The target is a Rieske (2Fe-2S) domain protein from Metallosphaera.

Target sequence: MSREVEFFEVKGYPLMIFRDEGKERIWLAGCPHKRRPLSNSQVSGKVIRCPFHGAEFDLSSGRLVKPPDSKTPCPNDCSLVEVKLVNGEPLFSREPFVPSLPRKE

Starting nanobody, numbered sequentially rather than by an antibody scheme: EVQLVESGGGLVQAGGSLRLSCAASGFTVSDYTMYWYRQAPGKQRVVVASILTVNIITYSNSVKGRFTISRDNAKNTVYLQMNSLKPEDTAVYYCARDTGDFGSDDHHWGQGTQVTVSS

Predicted structure:
Amino acid sequence: MSREVEFFEVKGYPLMIFRDEGKERIWLAGCPHKRRPLSNSQVSGKVIRCPFHGAEFDLSSGRLVKPPDSKTPCPNDCSLVEVKLVNGEPLFSREPFVPSLPRKE
Amino acid sequence: EVQLVESGGGLVQAGGSLRLSCAASGFTVSDYTMYWYRQAPGKQRVVVASILTVNIITYSNSVKGRFTISRDNAKNTVYLQMNSLKPEDTAVYYCARDTGDFGSDDHHWGQGTQVTVSS
């Protein structure tokens, strides 16, 4: 049984594709909590864990399954942003962002 | 109207090869993620290969290295080259196009083509 997460980029947006034997989903590879990259995240089963504050998301549904360990709460729509590709353009389930690393300050 | 018509299935001996074709109409295959799924008897339909609009290709582990998905934009056709076939590859193979709807696994489906691999 294999589940694979593959990261790629389209039009400046980092994306990730998740396949669970019978289904395939594309997500923005960014944690909605503080807009951090997910490209180096641990994946266990269907769950991806953001390395910055430990929020965990289900890769089949995009839903938050473990809240971040942070004083800053999640925004009101704290789930992965789903992506569809049409004519080489990414379409997003809601307003996208380009993830960034924390500034050193 | 979106239509997908699969062809190229048949009976083949283990170790053999087949090439499936999916002729598409009502849309341009290079504009959408295209899939090959298969459904073995008594099993759910599962994805075996995908080709994204940005030419990223994925395979299930069970077919990786043996199957090759491709498309010919001039013919508006998607192919699945299946090599080193095993009896476990016996299934109805479906071509599918992503609908573009978020949160849904509902695709546009072809009618399917039967592949039977004898030992």

Every structure and every effect on binding described here was computed, not measured.

## Step 1: F102Y

The mutation F102Y, in the binder's CDR3, made predicted binding weaker than that of the starting design, which remained the incumbent (the best design so far). Phe102 had rested against the target's Glu82, Val83, Lys84, Leu91, Phe92 and Ser93. With tyrosine, the binder could not be placed reliably. The only difference was a hydroxyl, so this partly nonpolar site may lack the room or a hydrogen-bond partner for one.

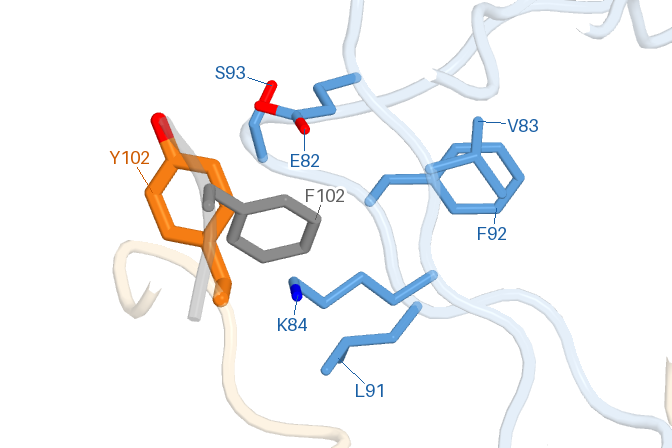
F102Y beside target residues Glu82 to Lys84 and Leu91 to Ser93, with the old side chain gray, the new one orange and the target's residues blue. Throughout, dashed lines are the polar contacts of just the one model drawn; some don't hold up in repeat predictions, and the text doesn't count them.

## Step 2: T53S/V54I/S104T

Predicted binding hardly moved with T53S/V54I/S104T, and the incumbent stayed. In CDR2, Ser53 preserved threonine's hydrogen bond to the backbone of target Gly88. Position 54 exchanged target Val10 for Phe8, Leu85 and Gly88, while binder Leu52 lost contact with Phe8, so gains and losses may have cancelled. In CDR3, position 104 still only grazed target Arg25 and Lys84.

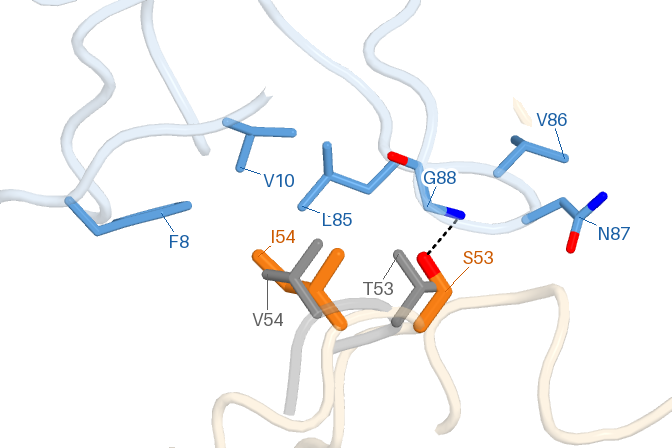
V54I and T53S with target Phe8, Val10 and Leu85 to Gly88.

## Step 3: I56Y

The CDR2 mutation I56Y was predicted to bind about as well as the incumbent and was not kept. Like isoleucine, tyrosine lay against target Phe8, and it added a hydrogen bond to Glu6. Binder Leu52, however, lost its contact with target Ile17, possibly offsetting the gain.

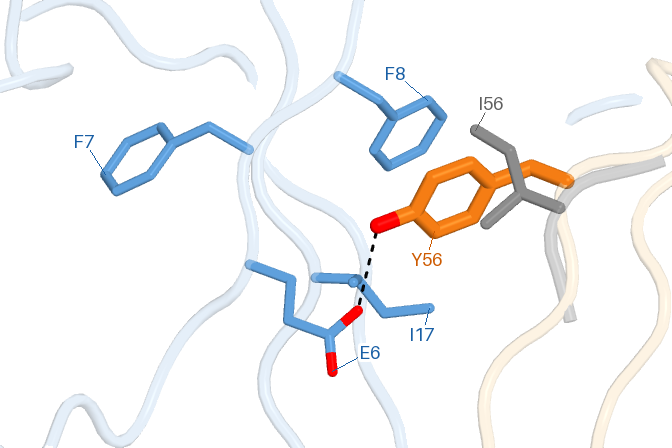
I56Y near target Glu6, Phe7, Phe8 and Ile17.

## Step 4: G100N/S104Y/D105G

Changing CDR3 with G100N/S104Y/D105G gave what was expected to be a weaker binder, and it was dropped. Gly100 and Ser104 had only brushed the target, whereas Asp105 had formed salt bridges with its Lys23 and Arg25. Losing that charge was a plausible cause, but the variant had no dependable bound structure, and the mutations' effects could not be separated.

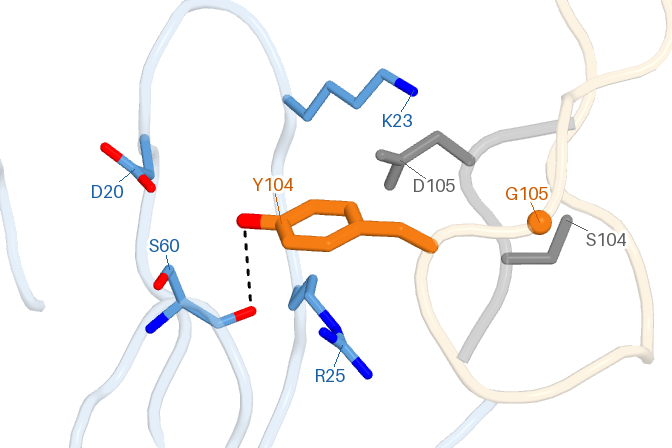
S104Y and D105G with target Asp20, Lys23, Arg25 and Ser60.

## Step 5: I56L

I56L left predicted binding essentially unchanged, so the incumbent kept Ile56. Leucine leaned on target Phe8 as isoleucine had. The two are equally large and similarly hydrophobic, and this contact seemed indifferent to where the side chain branched.

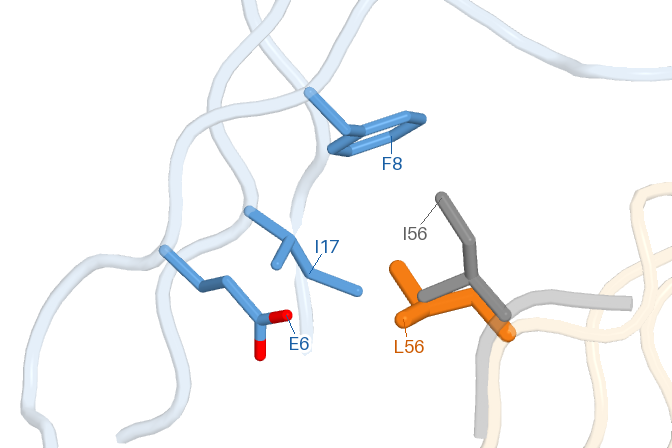
I56L beside target Glu6, Phe8 and Ile17.

## Step 6: I57K

At the next CDR2 position, I57K made no appreciable difference to predicted binding and was set aside. Ile57 had made no consistent contact, and lysine only skimmed target Glu6, probably too loosely for the opposite charges to help.

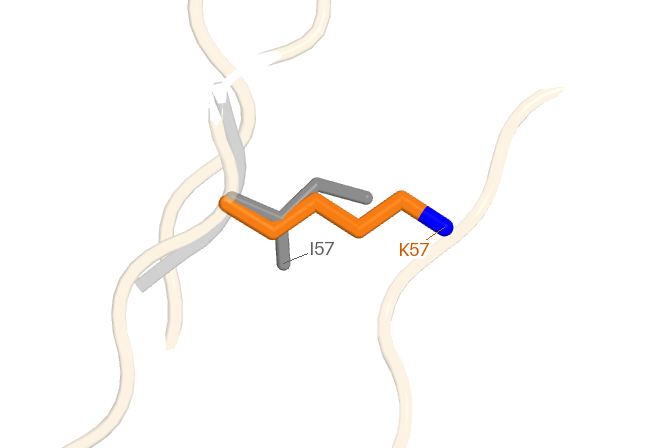
I57K, with no target residue near enough to be drawn.

## Step 7: F102L

With F102L, the nanobody was predicted to bind worse, and Phe102 stayed. No trustworthy bound arrangement emerged. Leucine is hydrophobic but lacks the broad, flat ring that had reached both the Val83 and Phe92 strands of the target. Together with F102Y, this suggested a site suited to both the shape and the nonpolar character of phenylalanine.

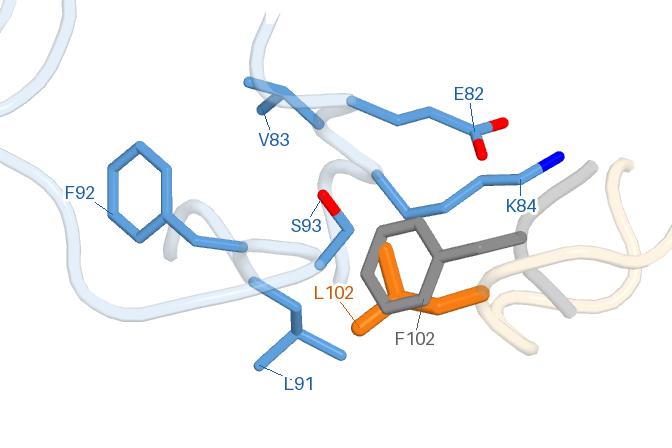
F102L among target residues Glu82 to Lys84 and Leu91 to Ser93.

## Step 8: T53S

On its own, T53S made predicted binding stronger, and this design became the incumbent. Serine retained the hydrogen bond to the backbone of target Gly88, and the binder's neighboring Val54 now touched Gly88 too. Removing threonine's methyl group may have let CDR2 settle against this target loop. In step 2, the accompanying mutations had apparently masked the benefit.

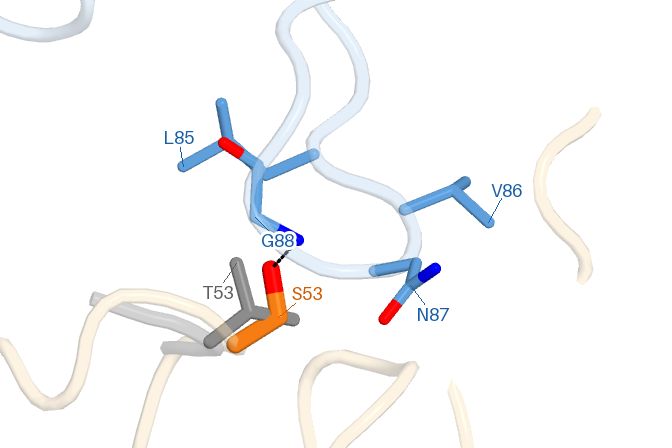
T53S beside target Leu85, Val86, Asn87 and Gly88.

## Step 9: Y35W/D101E/F102V

Predicted binding was far weaker with Y35W/D101E/F102V, which was discarded. In the incumbent, Tyr35 of CDR1 lay against target Glu24, and Asp101 of CDR3 only grazed target Lys84. The variant's placement was too uncertain to reveal new contacts. Earlier steps made the loss of the Phe102 ring a likely contributor, although the bulkier Trp35 or longer Glu101 could also have mattered.

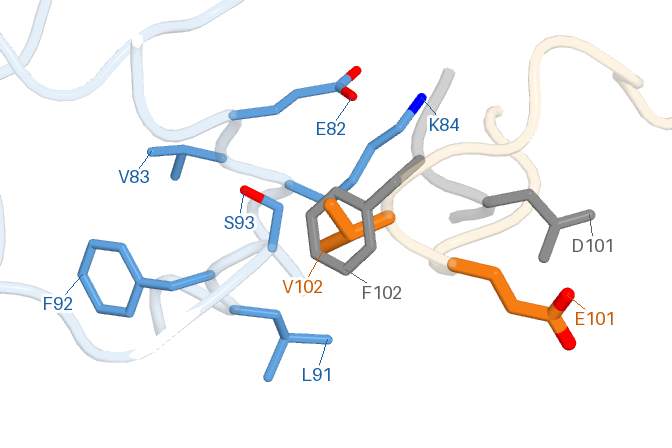
F102V and D101E with target Glu82 to Lys84 and Leu91 to Ser93.

## Step 10: I56K

The mutation I56K produced what was expected to be a much stronger binder, and it joined T53S in the incumbent. Lysine kept the contact with target Phe8 and added a salt bridge to Glu6. Framework Val47 also gained a backbone-to-backbone hydrogen bond with target Glu21.

Lysine has a hydrocarbon stem that can lie along an aromatic ring and a positive tip that can pair with an acid. Since neither leucine's packing nor tyrosine's hydrogen bond to Glu6 had helped, the charge probably made the difference.

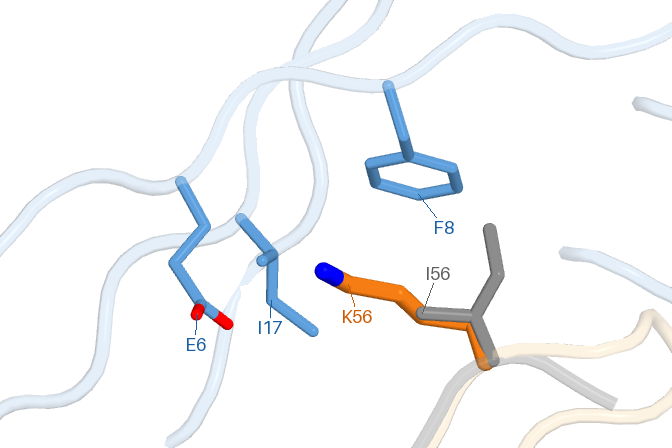
I56K with target Glu6, Phe8 and Ile17.

## Step 11: S50E

S50E, in CDR2, weakened predicted binding and was not retained. Ser50 had hydrogen-bonded to target Glu24. Glutamate made a salt bridge with target Arg19 but brought its negative charge close to Glu24. Binder Tyr35 and Tyr37 gained hydrogen bonds, while framework Val46 and Val47 lost contacts around target Arg19 and Glu21. Repulsion and extra bulk may have outweighed the new bonds.

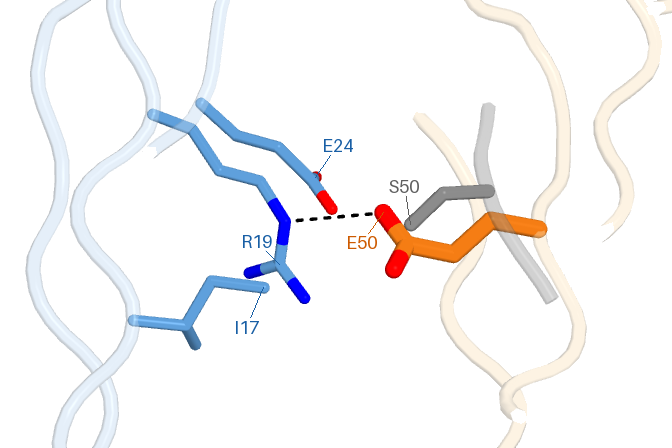
S50E near target Ile17, Arg19 and Glu24.

## Step 12: T33L/S50A/D105A

The combination T33L/S50A/D105A was predicted to bind far worse, leaving the incumbent in place. The alanines removed the groups through which Ser50 had bonded to target Glu24 and Asp105 to target Lys23 and Arg25. Leucine enlarged a CDR1 position that had lightly touched target Glu24 and Leu85. The polar losses offered a reasonable explanation, but no reliable complex was obtained, and no single mutation could be blamed.

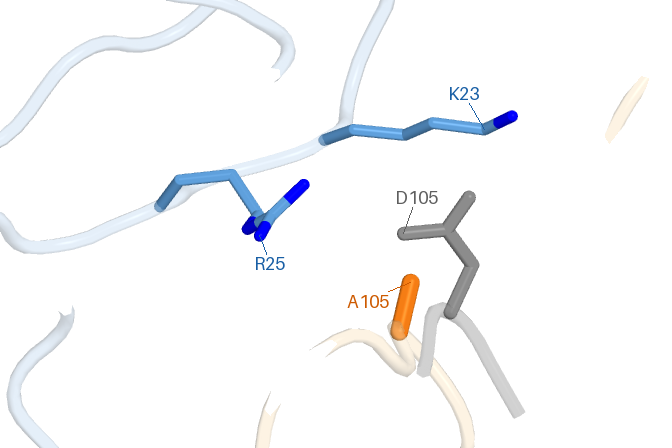
D105A beside target Lys23 and Arg25.

## Step 13: N55G/G100L/S104T

With N55G/G100L/S104T, the design was predicted to bind better, and all three mutations entered the incumbent. Gly100 had scarcely reached target Lys84, whereas Leu100 made a hydrophobic contact with Val86. Position 55 in CDR2 still had no steady partner, and position 104 remained peripheral.

The gain came despite the loss of binder Val47's hydrogen bond to target Glu21 and Asp105's salt bridge to target Lys23. Leu100 was the most visible candidate, but it was never tested alone, and Gly55 might have helped by easing the loop's backbone.

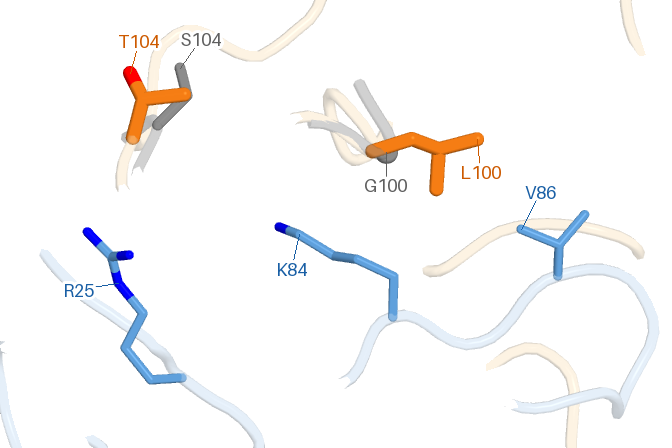
G100L and S104T with target Arg25, Lys84 and Val86.

## Step 14: S53Q

Predicted binding became much weaker with S53Q, so serine stayed. Glutamine lay against target Leu85 and gave up the hydrogen bond to the Gly88 backbone. Binder Val54 lost contact with target Gly88, as did Tyr35 with target Glu24. New bonds from Asp101 and Asp105 to target Lys84 and Lys23, respectively, did not compensate. Glutamine was probably too long to bond where serine and threonine had.

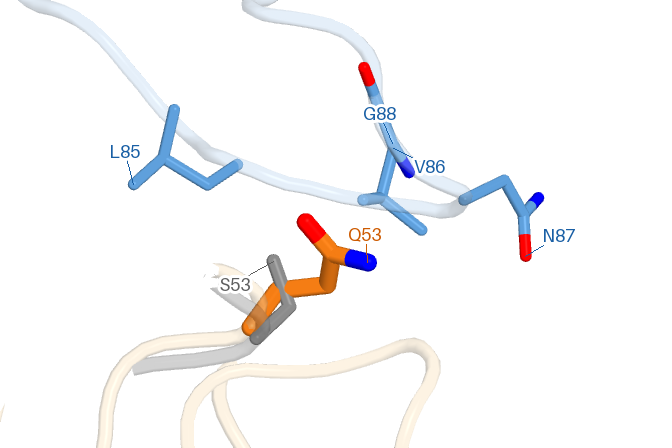
S53Q beside target Leu85 to Gly88.

## Step 15: S50R

The S50R variant was expected to be a far weaker binder and was rejected. Arginine replaced serine's hydrogen bond to target Glu24 with a salt bridge and also contacted Ile17. Although binder Thr58 and Asn61 gained contacts, Thr58 lost its own hydrogen bond to Glu24, and Val47 came away from target Arg19. Long side chains of both charges had now fared worse than serine, suggesting that space here was limited.

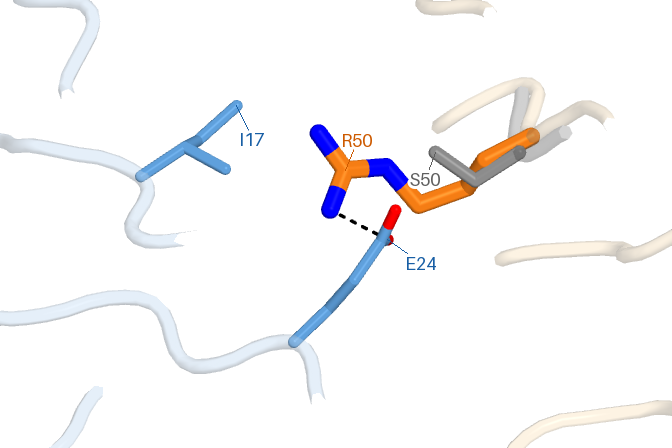
S50R with target Ile17 and Glu24.

## Step 16: Y32W

In CDR1, Y32W left predicted binding about the same and was not adopted. Tyr32 only brushed target Leu85 and Val86 in the incumbent. The larger tryptophan settled against Val86, but binder Leu100 lost its contact there, so one hydrophobic contact apparently just replaced another.

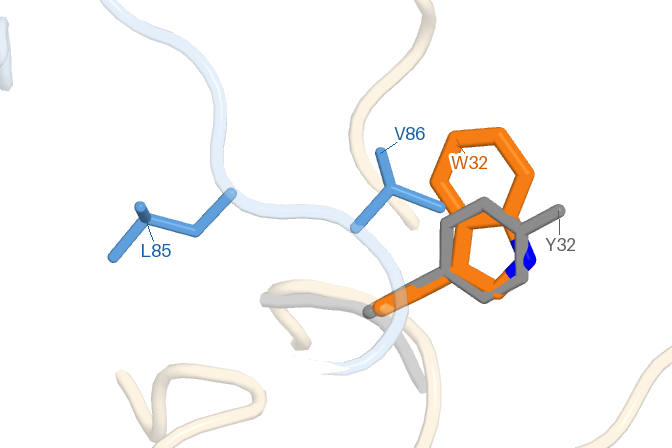
Y32W near target Leu85 and Val86.

## Step 17: S53T/K56Y/T104G

S53T/K56Y/T104G was predicted to bind worse than the incumbent and was dropped. Thr53 kept the bond to target Gly88 and added contacts along Leu85 to Asn87, while Gly104 remained marginal. Tyr56 still touched target Phe8 but reduced the Glu6 salt bridge to a hydrogen bond, and binder Leu52 again lost target Ile17. Steps 3, 8 and 10 pointed to positions 56 and 53, though this step isolated neither.

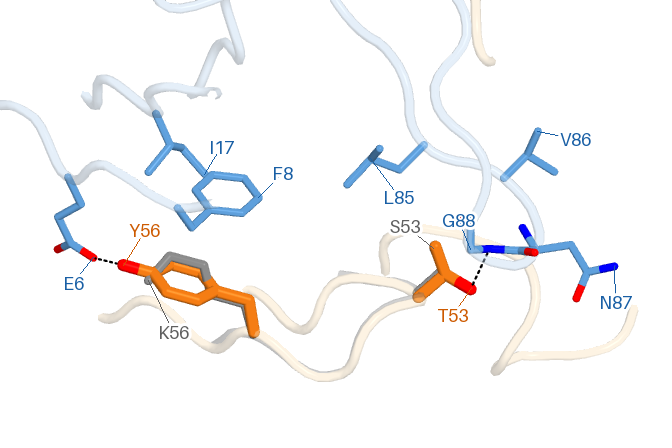
S53T and K56Y with target Glu6, Phe8, Ile17 and Leu85 to Gly88.

## The resulting design

The best design overall carried T53S/N55G/I56K/G100L/S104T. It was predicted to bind far better than the starting nanobody, and its interface was modelled with confidence.

Final sequence: EVQLVESGGGLVQAGGSLRLSCAASGFTVSDYTMYWYRQAPGKQRVVVASILSVGKITYSNSVKGRFTISRDNAKNTVYLQMNSLKPEDTAVYYCARDTLDFGTDDHHWGQGTQVTVSS

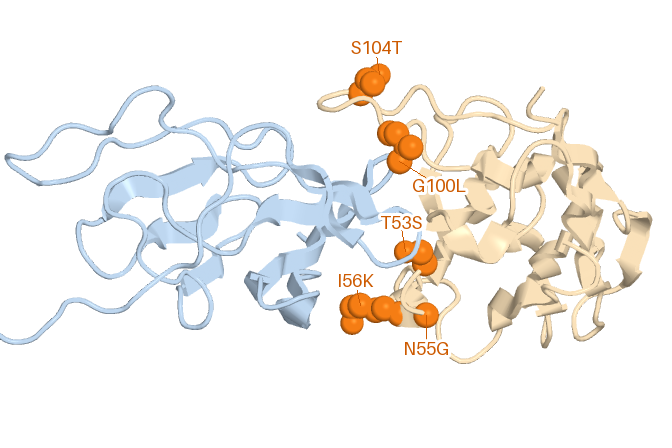
The whole final complex, with the target pale blue, the binder pale orange and the side chains that differ from the start as orange spheres.

## What this target wants from a binder

In CDR3, the predictions favored phenylalanine at 102, against target Glu82 to Lys84 and Leu91 to Ser93. Around it, the best design paired acidic Asp98 and Asp105 with target Lys84 and Arg25, and set hydrophobic Leu100 against target Val86, though none of these three was tested alone.

In CDR2, they favored lysine at 56, serving both target Phe8 and Glu6, and small, hydroxyl-bearing serines at 50 and 53, bonding to target Glu24 and the Gly88 backbone. Binder Leu52 and Val54 supplied nonpolar contact across target Phe8, Val10, Ile17, Ile26 and Leu85.

The predictions argued against replacing Phe102, putting long side chains at 50 or 53 and, less certainly, removing the charge at 105. An added contact, even a salt bridge, often brought no predicted gain when neighboring residues lost theirs.